Biochemist: The target is a DNA-packaging protein from Bacillaceae.

Target sequence: MQVKEIKEYLRIEHDEDDSYLEMLVVRAKMYIRNGVGKLDDDNELFKMAITVLVGHWYDNRELSRIGNNSYSIPHSFEAIIQQLRYCYVGVDAE

Starting binder sequence: SKALYIFVKPPPGASEEDLLRLARRMRRSIRRLARRGLSPREIARRIEREFNVLAAVNLEEYARLRRRHKGKGYIPILIPIEPN

Backbone model:
Amino acid sequence: MQVKEIKEYLRIEHDEDDSYLEMLVVRAKMYIRNGVGKLDDDNELFKMAITVLVGHWYDNRELSRIGNNSYSIPHSFEAIIQQLRYCYVGVDAE
Amino acid sequence: SKALYIFVKPPPGASEEDLLRLARRMRRSIRRLARRGLSPREIARRIEREFNVLAAVNLEEYARLRRRHKGKGYIPILIPIEPN
């Protein structure tokens, strides 16, 4: 999944953050692979998960500590991982 | 494969387990509605009402919701709709 595609989905129309977005895509792929046990870069649900993770990290880069809840980032990603495991690895959902 | 993009605004102090439990509850409801033959749009509307969340049925709607609710305490969850 390429930075151009991510920018299209997130409606980012400038190039100022391309290197950062590239890093976030790599991080999202690693996070999914480590949590799910595989990554299918051509599968629509994995593409959707990458997009959601990157978008959330991109948005939270700008958040201050006051009023922000850093707990939401780990909780959100674990929920996504759990759903992907259920659907694609055959691991029991609990 | 179809999925819902769900934005949740958890109450202050909500734990990781509270969020995971909510996601499991939403998944069970989504699966029931899908087995009844409801469309993704109809499912999203019912999930929004039942769980007091925001739901999108595609990436374009996800992007609009993300932009509109940025910085307001919403967190994203992705829940697959099954069966197809």

Structural biologist: Every structure and every effect on binding here is computed, not measured.

Biochemist: What happens when binder Leu78 is mutated to Gly?

Structural biologist: Leu78, on the binder's third strand, rests against target Met48 and Ala49. The candidate ranks lower, so the starting design stays as the parent sequence. There is no reliable model of the new complex, but glycine probably removes hydrophobic contact and loosens the strand.

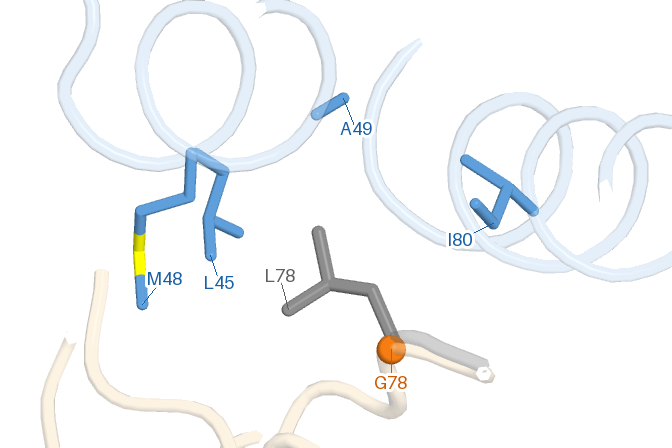
Binder Leu78 to Gly, overlaid on the parent's pose near target Leu45, Met48, Ala49 and Ile80, with the old residue gray, the new orange and the target blue. Here and below, any dashes link polar atoms that lie close in one sampled model; a bond that most other predictions lack is treated as absent in the text.

Biochemist: What about Arg24 to Gln with Arg67 to Leu?

Structural biologist: Binder Arg24, in the first helix, grazes target Gln82 and Glu94, while Arg67, in the third helix, lies near target Arg11. Predicted affinity rises, and this becomes the parent sequence. Binder Leu67 and Ala63 now meet target Arg11, and Gln24 only brushes target Gln82. Relief of repulsion between positive charges is a plausible cause, though neither mutation is tested alone.

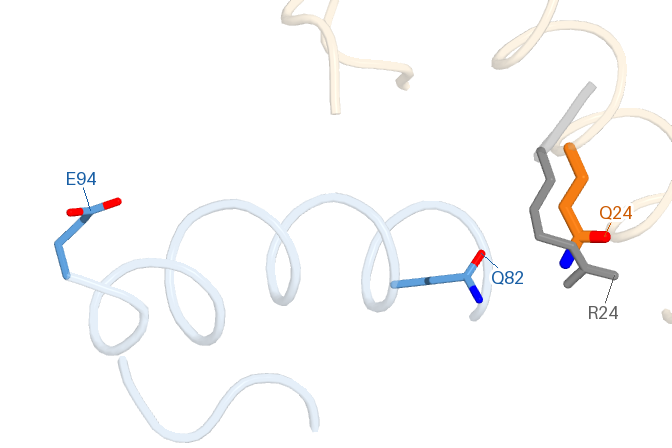
Binder Arg24 to Gln, with target Gln82 and Glu94.

Biochemist: And Leu59 to Arg?

Structural biologist: Leu59, in the binder's third helix, contacts target Tyr9. The candidate ranks about level and is not kept. Arginine retains that contact, hydrogen-bonds to the same tyrosine and forms a salt bridge with target Glu44. The cost of partly burying a charge may cancel those gains.

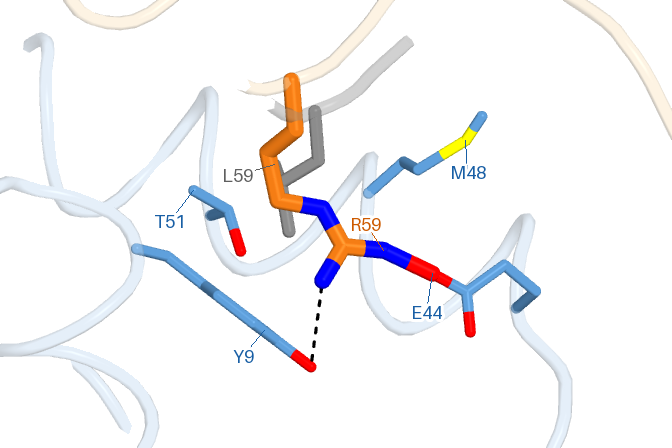
Binder Leu59 to Arg, with target Tyr9, Glu44, Met48 and Thr51.

Biochemist: How does Tyr5 to Ile fare?

Structural biologist: In the parent sequence, Tyr5 on the first strand touches target Met48. This candidate is a far better predicted binder and is carried forward. Ile5 reaches both Met48 and Val52 of the target, and binder Ala3, Glu16 and Leu59 gain contacts with target Met48, His75 and Thr51, respectively. Isoleucine favors strands, and its compact, nonpolar shape probably lets the surfaces settle closer together.

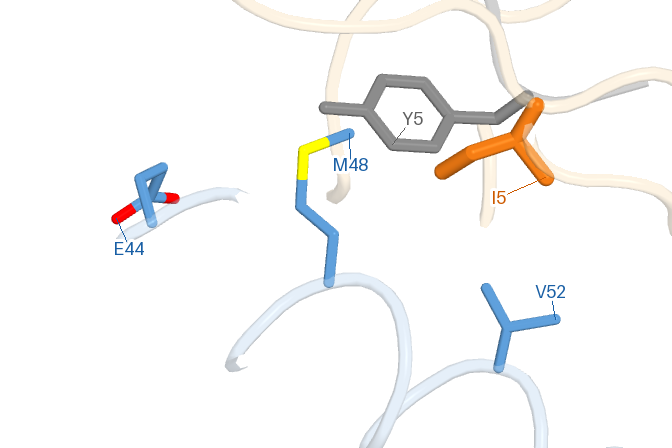
Binder Tyr5 to Ile, with target Glu44, Met48 and Val52.

Biochemist: Suppose Lys2 to Pro, Gln24 to Arg and Pro40 to Ala come together?

Structural biologist: Binder Lys2, in a loop, skims target Leu45, and Gln24 hydrogen-bonds to target Gln82. Pro40, in the binder's second helix, has no lasting contact. Predicted affinity is essentially unchanged, so the parent sequence stands. Pro2 lies against target Glu44, Leu45 and Met48, while Arg24 loses the hydrogen bond and just grazes target Gln83. Gains and losses may offset each other.

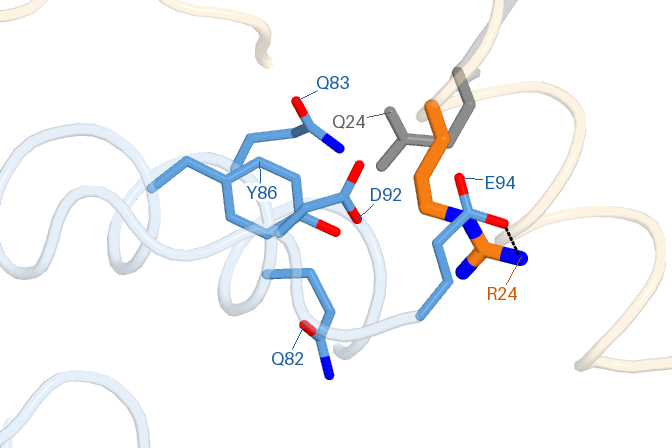
Binder Gln24 to Arg, with target residues including Gln82, Gln83 and Tyr86.

Biochemist: What do Arg31 to Asp and Leu78 to Lys do?

Structural biologist: Arg31, in the binder's first helix, has no persistent partner, whereas Leu78 sits among target Leu45, Met48, Ala49 and Ile80. Predicted affinity falls sharply, and both mutations are dropped. The binder cannot be placed with confidence. A charge in that hydrophobic patch is the likeliest problem, although the aspartate may contribute.

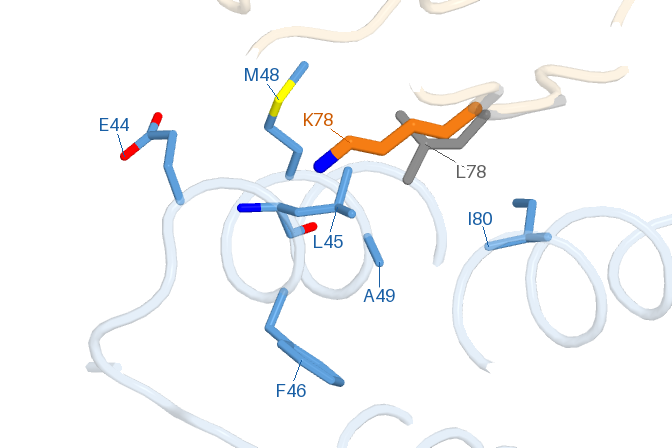
Binder Leu78 to Lys, overlaid on the parent's pose near target Leu45, Met48, Ala49 and Ile80.

Biochemist: What of Leu20 to Glu, Arg31 to Ser and Leu78 to Val?

Structural biologist: Leu20, in the binder's first helix, contacts target Glu78 and Ala79. Binder Arg31 is still unengaged, and Leu78 occupies its hydrophobic patch. The candidate is a poorer predicted binder and is set aside. Glu20 brings a negative charge near target Glu78, and Ser31 finds no partner. Val78 touches target Val52 and Ile80 but misses Leu45, Met48 and Ala49. Both repulsion and valine's shorter reach could hurt.

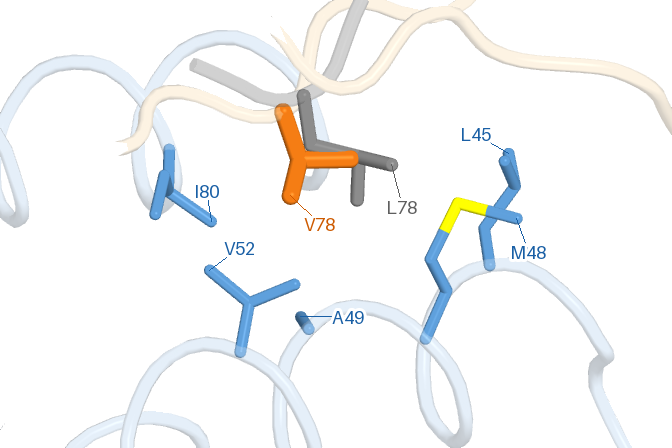
Binder Leu78 to Val, with target Leu45, Met48, Ala49, Val52 and Ile80.

Biochemist: And Ala63 to Gly?

Structural biologist: Ala63, in the binder's third helix, touches target Arg11. The ranking hardly moves, and the parent sequence stays. Gly63 only brushes target Tyr9 and Arg11, while binder Tyr62 gains contact with target Leu10. The alanine's methyl group seems dispensable.

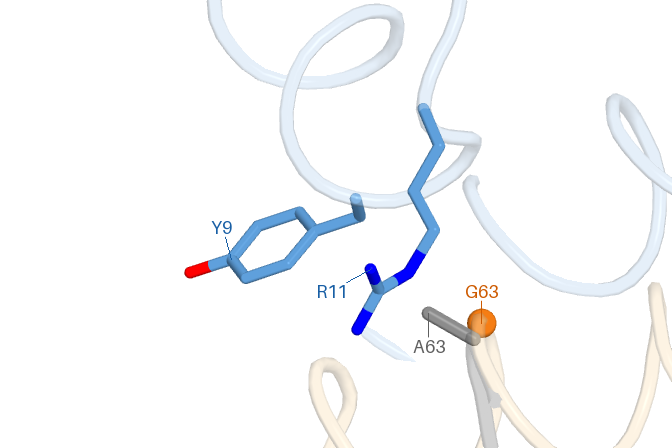
Binder Ala63 to Gly, with target Tyr9 and Arg11.

Biochemist: What if Ala63 to Gly is paired with Ile75 to Ala?

Structural biologist: Binder Ala63 meets target Arg11, and Ile75, on the third strand, meets target Ser76. Predicted affinity holds about steady, and neither mutation is kept. Both contacts become marginal, but binder Tyr62 hydrogen-bonds to the backbone of target Val52, and binder Arg64 reaches target Arg11. Either these compensate, or isoleucine against a small polar residue adds little.

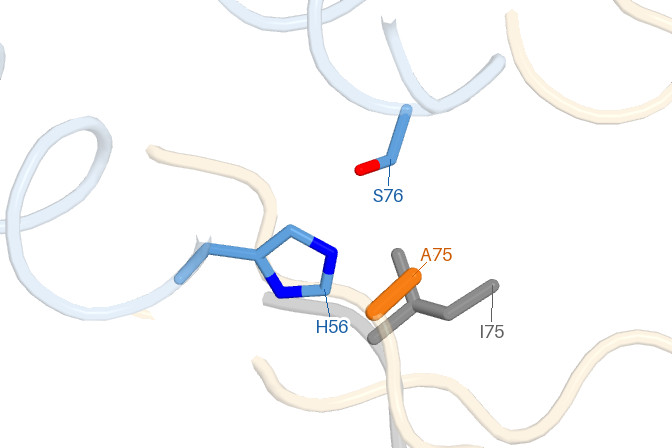
Binder Ile75 to Ala, with target His56 and Ser76.

Biochemist: How about Glu16 to Thr, Arg27 to Lys and Pro76 to Tyr?

Structural biologist: In the binder's first helix, Glu16 touches target His75 and the like-charged Glu78, while Arg27 hydrogen-bonds to target Gln83 and leans on Tyr86. Binder Pro76, on the third strand, contacts target Val52 and His56. The candidate ranks far lower and is discarded. Thr16 retains only target Glu78, Lys27 only target Tyr86, and binder Leu78 loses target Leu45. Tyr76 keeps proline's partners, but its bulk may disturb the strand's fit. The three effects cannot be separated here.

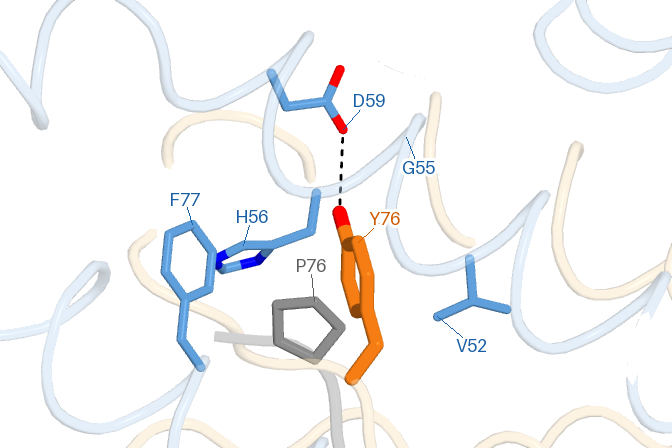
Binder Pro76 to Tyr, with target Val52, Gly55, His56, Asp59 and Phe77.

Biochemist: What comes of Ile5 to Trp, Leu59 to Tyr and Pro80 to Phe?

Structural biologist: Binder Ile5 contacts target Met48 and Val52, and Leu59 contacts target Tyr9, Met48 and Thr51. Pro80, on the binder's third strand, meets target Leu45, Gln83 and Cys87. Predicted affinity falls, so the parent sequence remains. Trp5 loses target Val52, and Tyr59 keeps the same neighbors. Phe80 trades target Cys87 for Leu84 and adds a backbone hydrogen bond to target Gln83. Like tyrosine earlier, tryptophan may be too bulky at position 5, though it is not the only suspect.

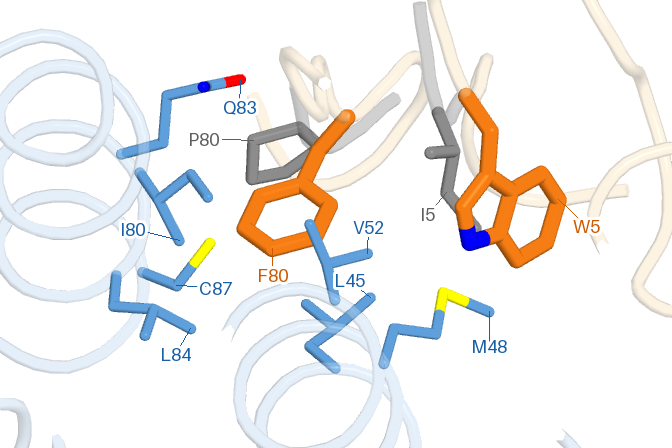
Binder Pro80 to Phe and Ile5 to Trp, with target residues including Met48, Val52, Gln83 and Leu84.

Biochemist: And Gln24 to Arg with Arg27 to Ala?

Structural biologist: Binder Gln24 hydrogen-bonds to target Gln82, while Arg27 bonds to target Gln83 and touches Tyr86. This is a comparable predicted binder and is not adopted. Arg24 rests against target Gln82, Ala27 scarcely reaches target Gln83, and binder Ile75 picks up target Ser72. Both hydrogen bonds disappear, suggesting that neither is essential.

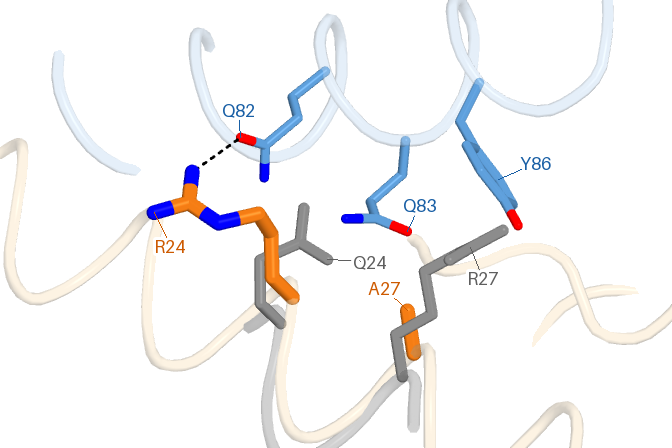
Binder Gln24 to Arg and Arg27 to Ala, with target Gln82, Gln83 and Tyr86.

Biochemist: What about Gln24 to Arg, Ala63 to Gly and Glu82 to Tyr?

Structural biologist: Binder Gln24 bonds to target Gln82, Ala63 touches target Arg11, and Glu82, in a binder loop, grazes target Cys87. The candidate ranks higher and becomes the parent sequence. Arg24 keeps the hydrogen bond and lies along target Gln82 and Tyr86, while binder Gly63 and Tyr82 make only glancing contacts. Binder Arg64 and Asn84 gain target Arg11 and Cys87, respectively. The contacts leave the cause unclear, since the first two mutations also appear in candidates that rank level.

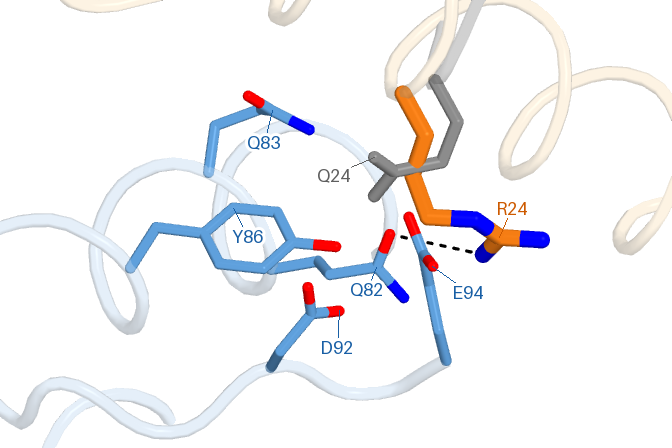
Binder Gln24 to Arg, with target residues including Gln82, Gln83 and Tyr86.

Biochemist: How do Ser15 to Gln and Ala23 to Asn fare?

Structural biologist: Ser15, in a binder loop, brushes target His75, and Ala23, in the binder's first helix, lightly touches target Ala79 and Gln83. The result is a poorer predicted binder, which is not kept. Gln15 has no stable contact, and Asn23 presses on target Ala79. Binder Leu19 loses target His75, although binder Glu16 gains a hydrogen bond to it. A larger polar group at position 23 may nudge the helix out of place.

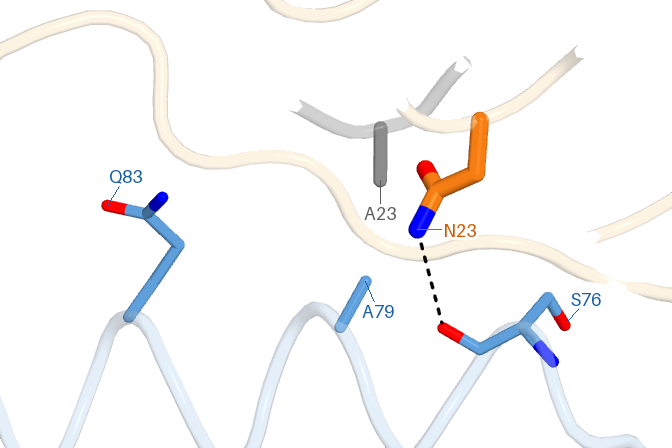
Binder Ala23 to Asn, with target Ser76, Ala79 and Gln83.

Biochemist: And Ala14 to Gly with Leu78 to Lys?

Structural biologist: Ala14, in a binder loop, has no regular partner, and Leu78 contacts target Leu45, Met48, Ala49 and Ile80. The candidate ranks far lower and is dropped. No dependable pose emerges, as with the other Lys78 candidate, which again suggests that this patch tolerates charge poorly.

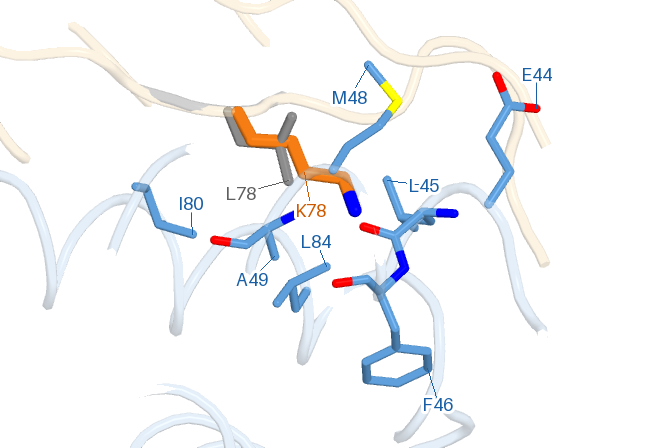
Binder Leu78 to Lys, overlaid on the parent's pose near target Leu45, Met48, Ala49 and Ile80.

Biochemist: What happens with Arg24 to Pro and Pro80 to Gln?

Structural biologist: Binder Arg24 engages target Gln82 and Tyr86, and Pro80 sits against target Leu45, Gln83 and Cys87. Predicted affinity falls, leaving the parent sequence in place. Pro24 has no lasting contact, Gln80 keeps only target Cys87, and binder Leu20 loses target Glu78 and Ala79. Proline may distort the helix, and glutamine may suit its partly nonpolar surroundings less well.

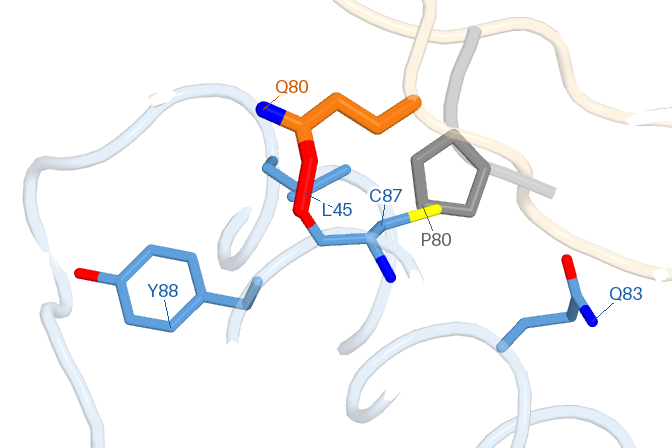
Binder Pro80 to Gln, with target Leu45, Gln83, Cys87 and Tyr88.

Biochemist: What about Tyr62 to His, Arg66 to Lys and Ile79 to Leu?

Structural biologist: In the binder's third helix, Tyr62 contacts target Leu10 and Val52, while Arg66 hydrogen-bonds to the backbone of target Leu10 and forms a salt bridge with target Asp59. Binder Ile79, on the third strand, touches target Gln83. This is a far poorer predicted binder and is not retained. The binder shifts position, with His62 only skimming target Tyr9, Leu10 and Thr51. Binder Lys66 keeps the salt bridge but loses the hydrogen bond, and Leu79 disengages. Side-chain shape probably matters here as well as charge, though no single mutation can be blamed.

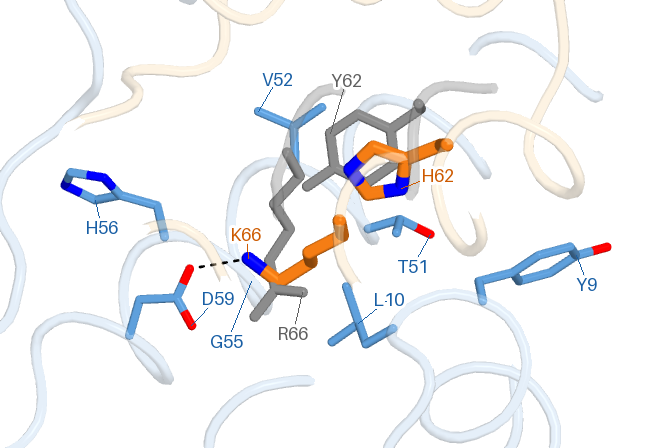
Binder Arg66 to Lys and Tyr62 to His, with target residues including Tyr9, Leu10, Val52 and Asp59.

Biochemist: Which candidate is best overall?

Structural biologist: The one that differs from the start by Tyr5 to Ile, Ala63 to Gly, Arg67 to Leu and Glu82 to Tyr, with position 24 back at arginine. It ranks far higher than the starting design, and its interface is predicted with confidence.

Its sequence: SKALIIFVKPPPGASEEDLLRLARRMRRSIRRLARRGLSPREIARRIEREFNVLAAVNLEEYGRLRLRHKGKGYIPILIPIYPN

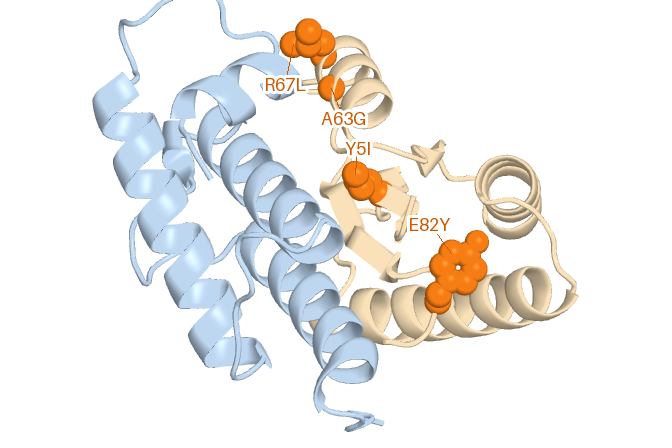
The whole final complex, with the target pale blue, the binder pale orange and side chains that differ from the start as orange spheres.

Biochemist: So what does this target want from a binder?

Structural biologist: The predictions favor a closely fitted nonpolar center on the binder's strands. That means Ile5 against target Met48 and Val52, and Leu78 among target Leu45, Met48, Ala49 and Ile80. Single mutations support both choices.

Evidence from combined mutations is less direct. It favors compact prolines at binder positions 76 and 80, tyrosine at 62 beside target Leu10, and arginine at 66 linking target Leu10 and Asp59. On the binder's first helix, it favors nonpolar Leu20 and small Ala23 near target Ala79, with arginine or glutamine at 24 facing target Gln82. Uncharged Leu67 appears to suit the site beside target Arg11, while binder positions 27, 59, 63 and 75 tolerate some change.

The predictions argue against shrinking or charging binder position 78, large aromatics at 5 or 76, a negative charge at 20 and proline at 24. Extra hydrogen bonds or salt bridges do not necessarily raise predicted affinity.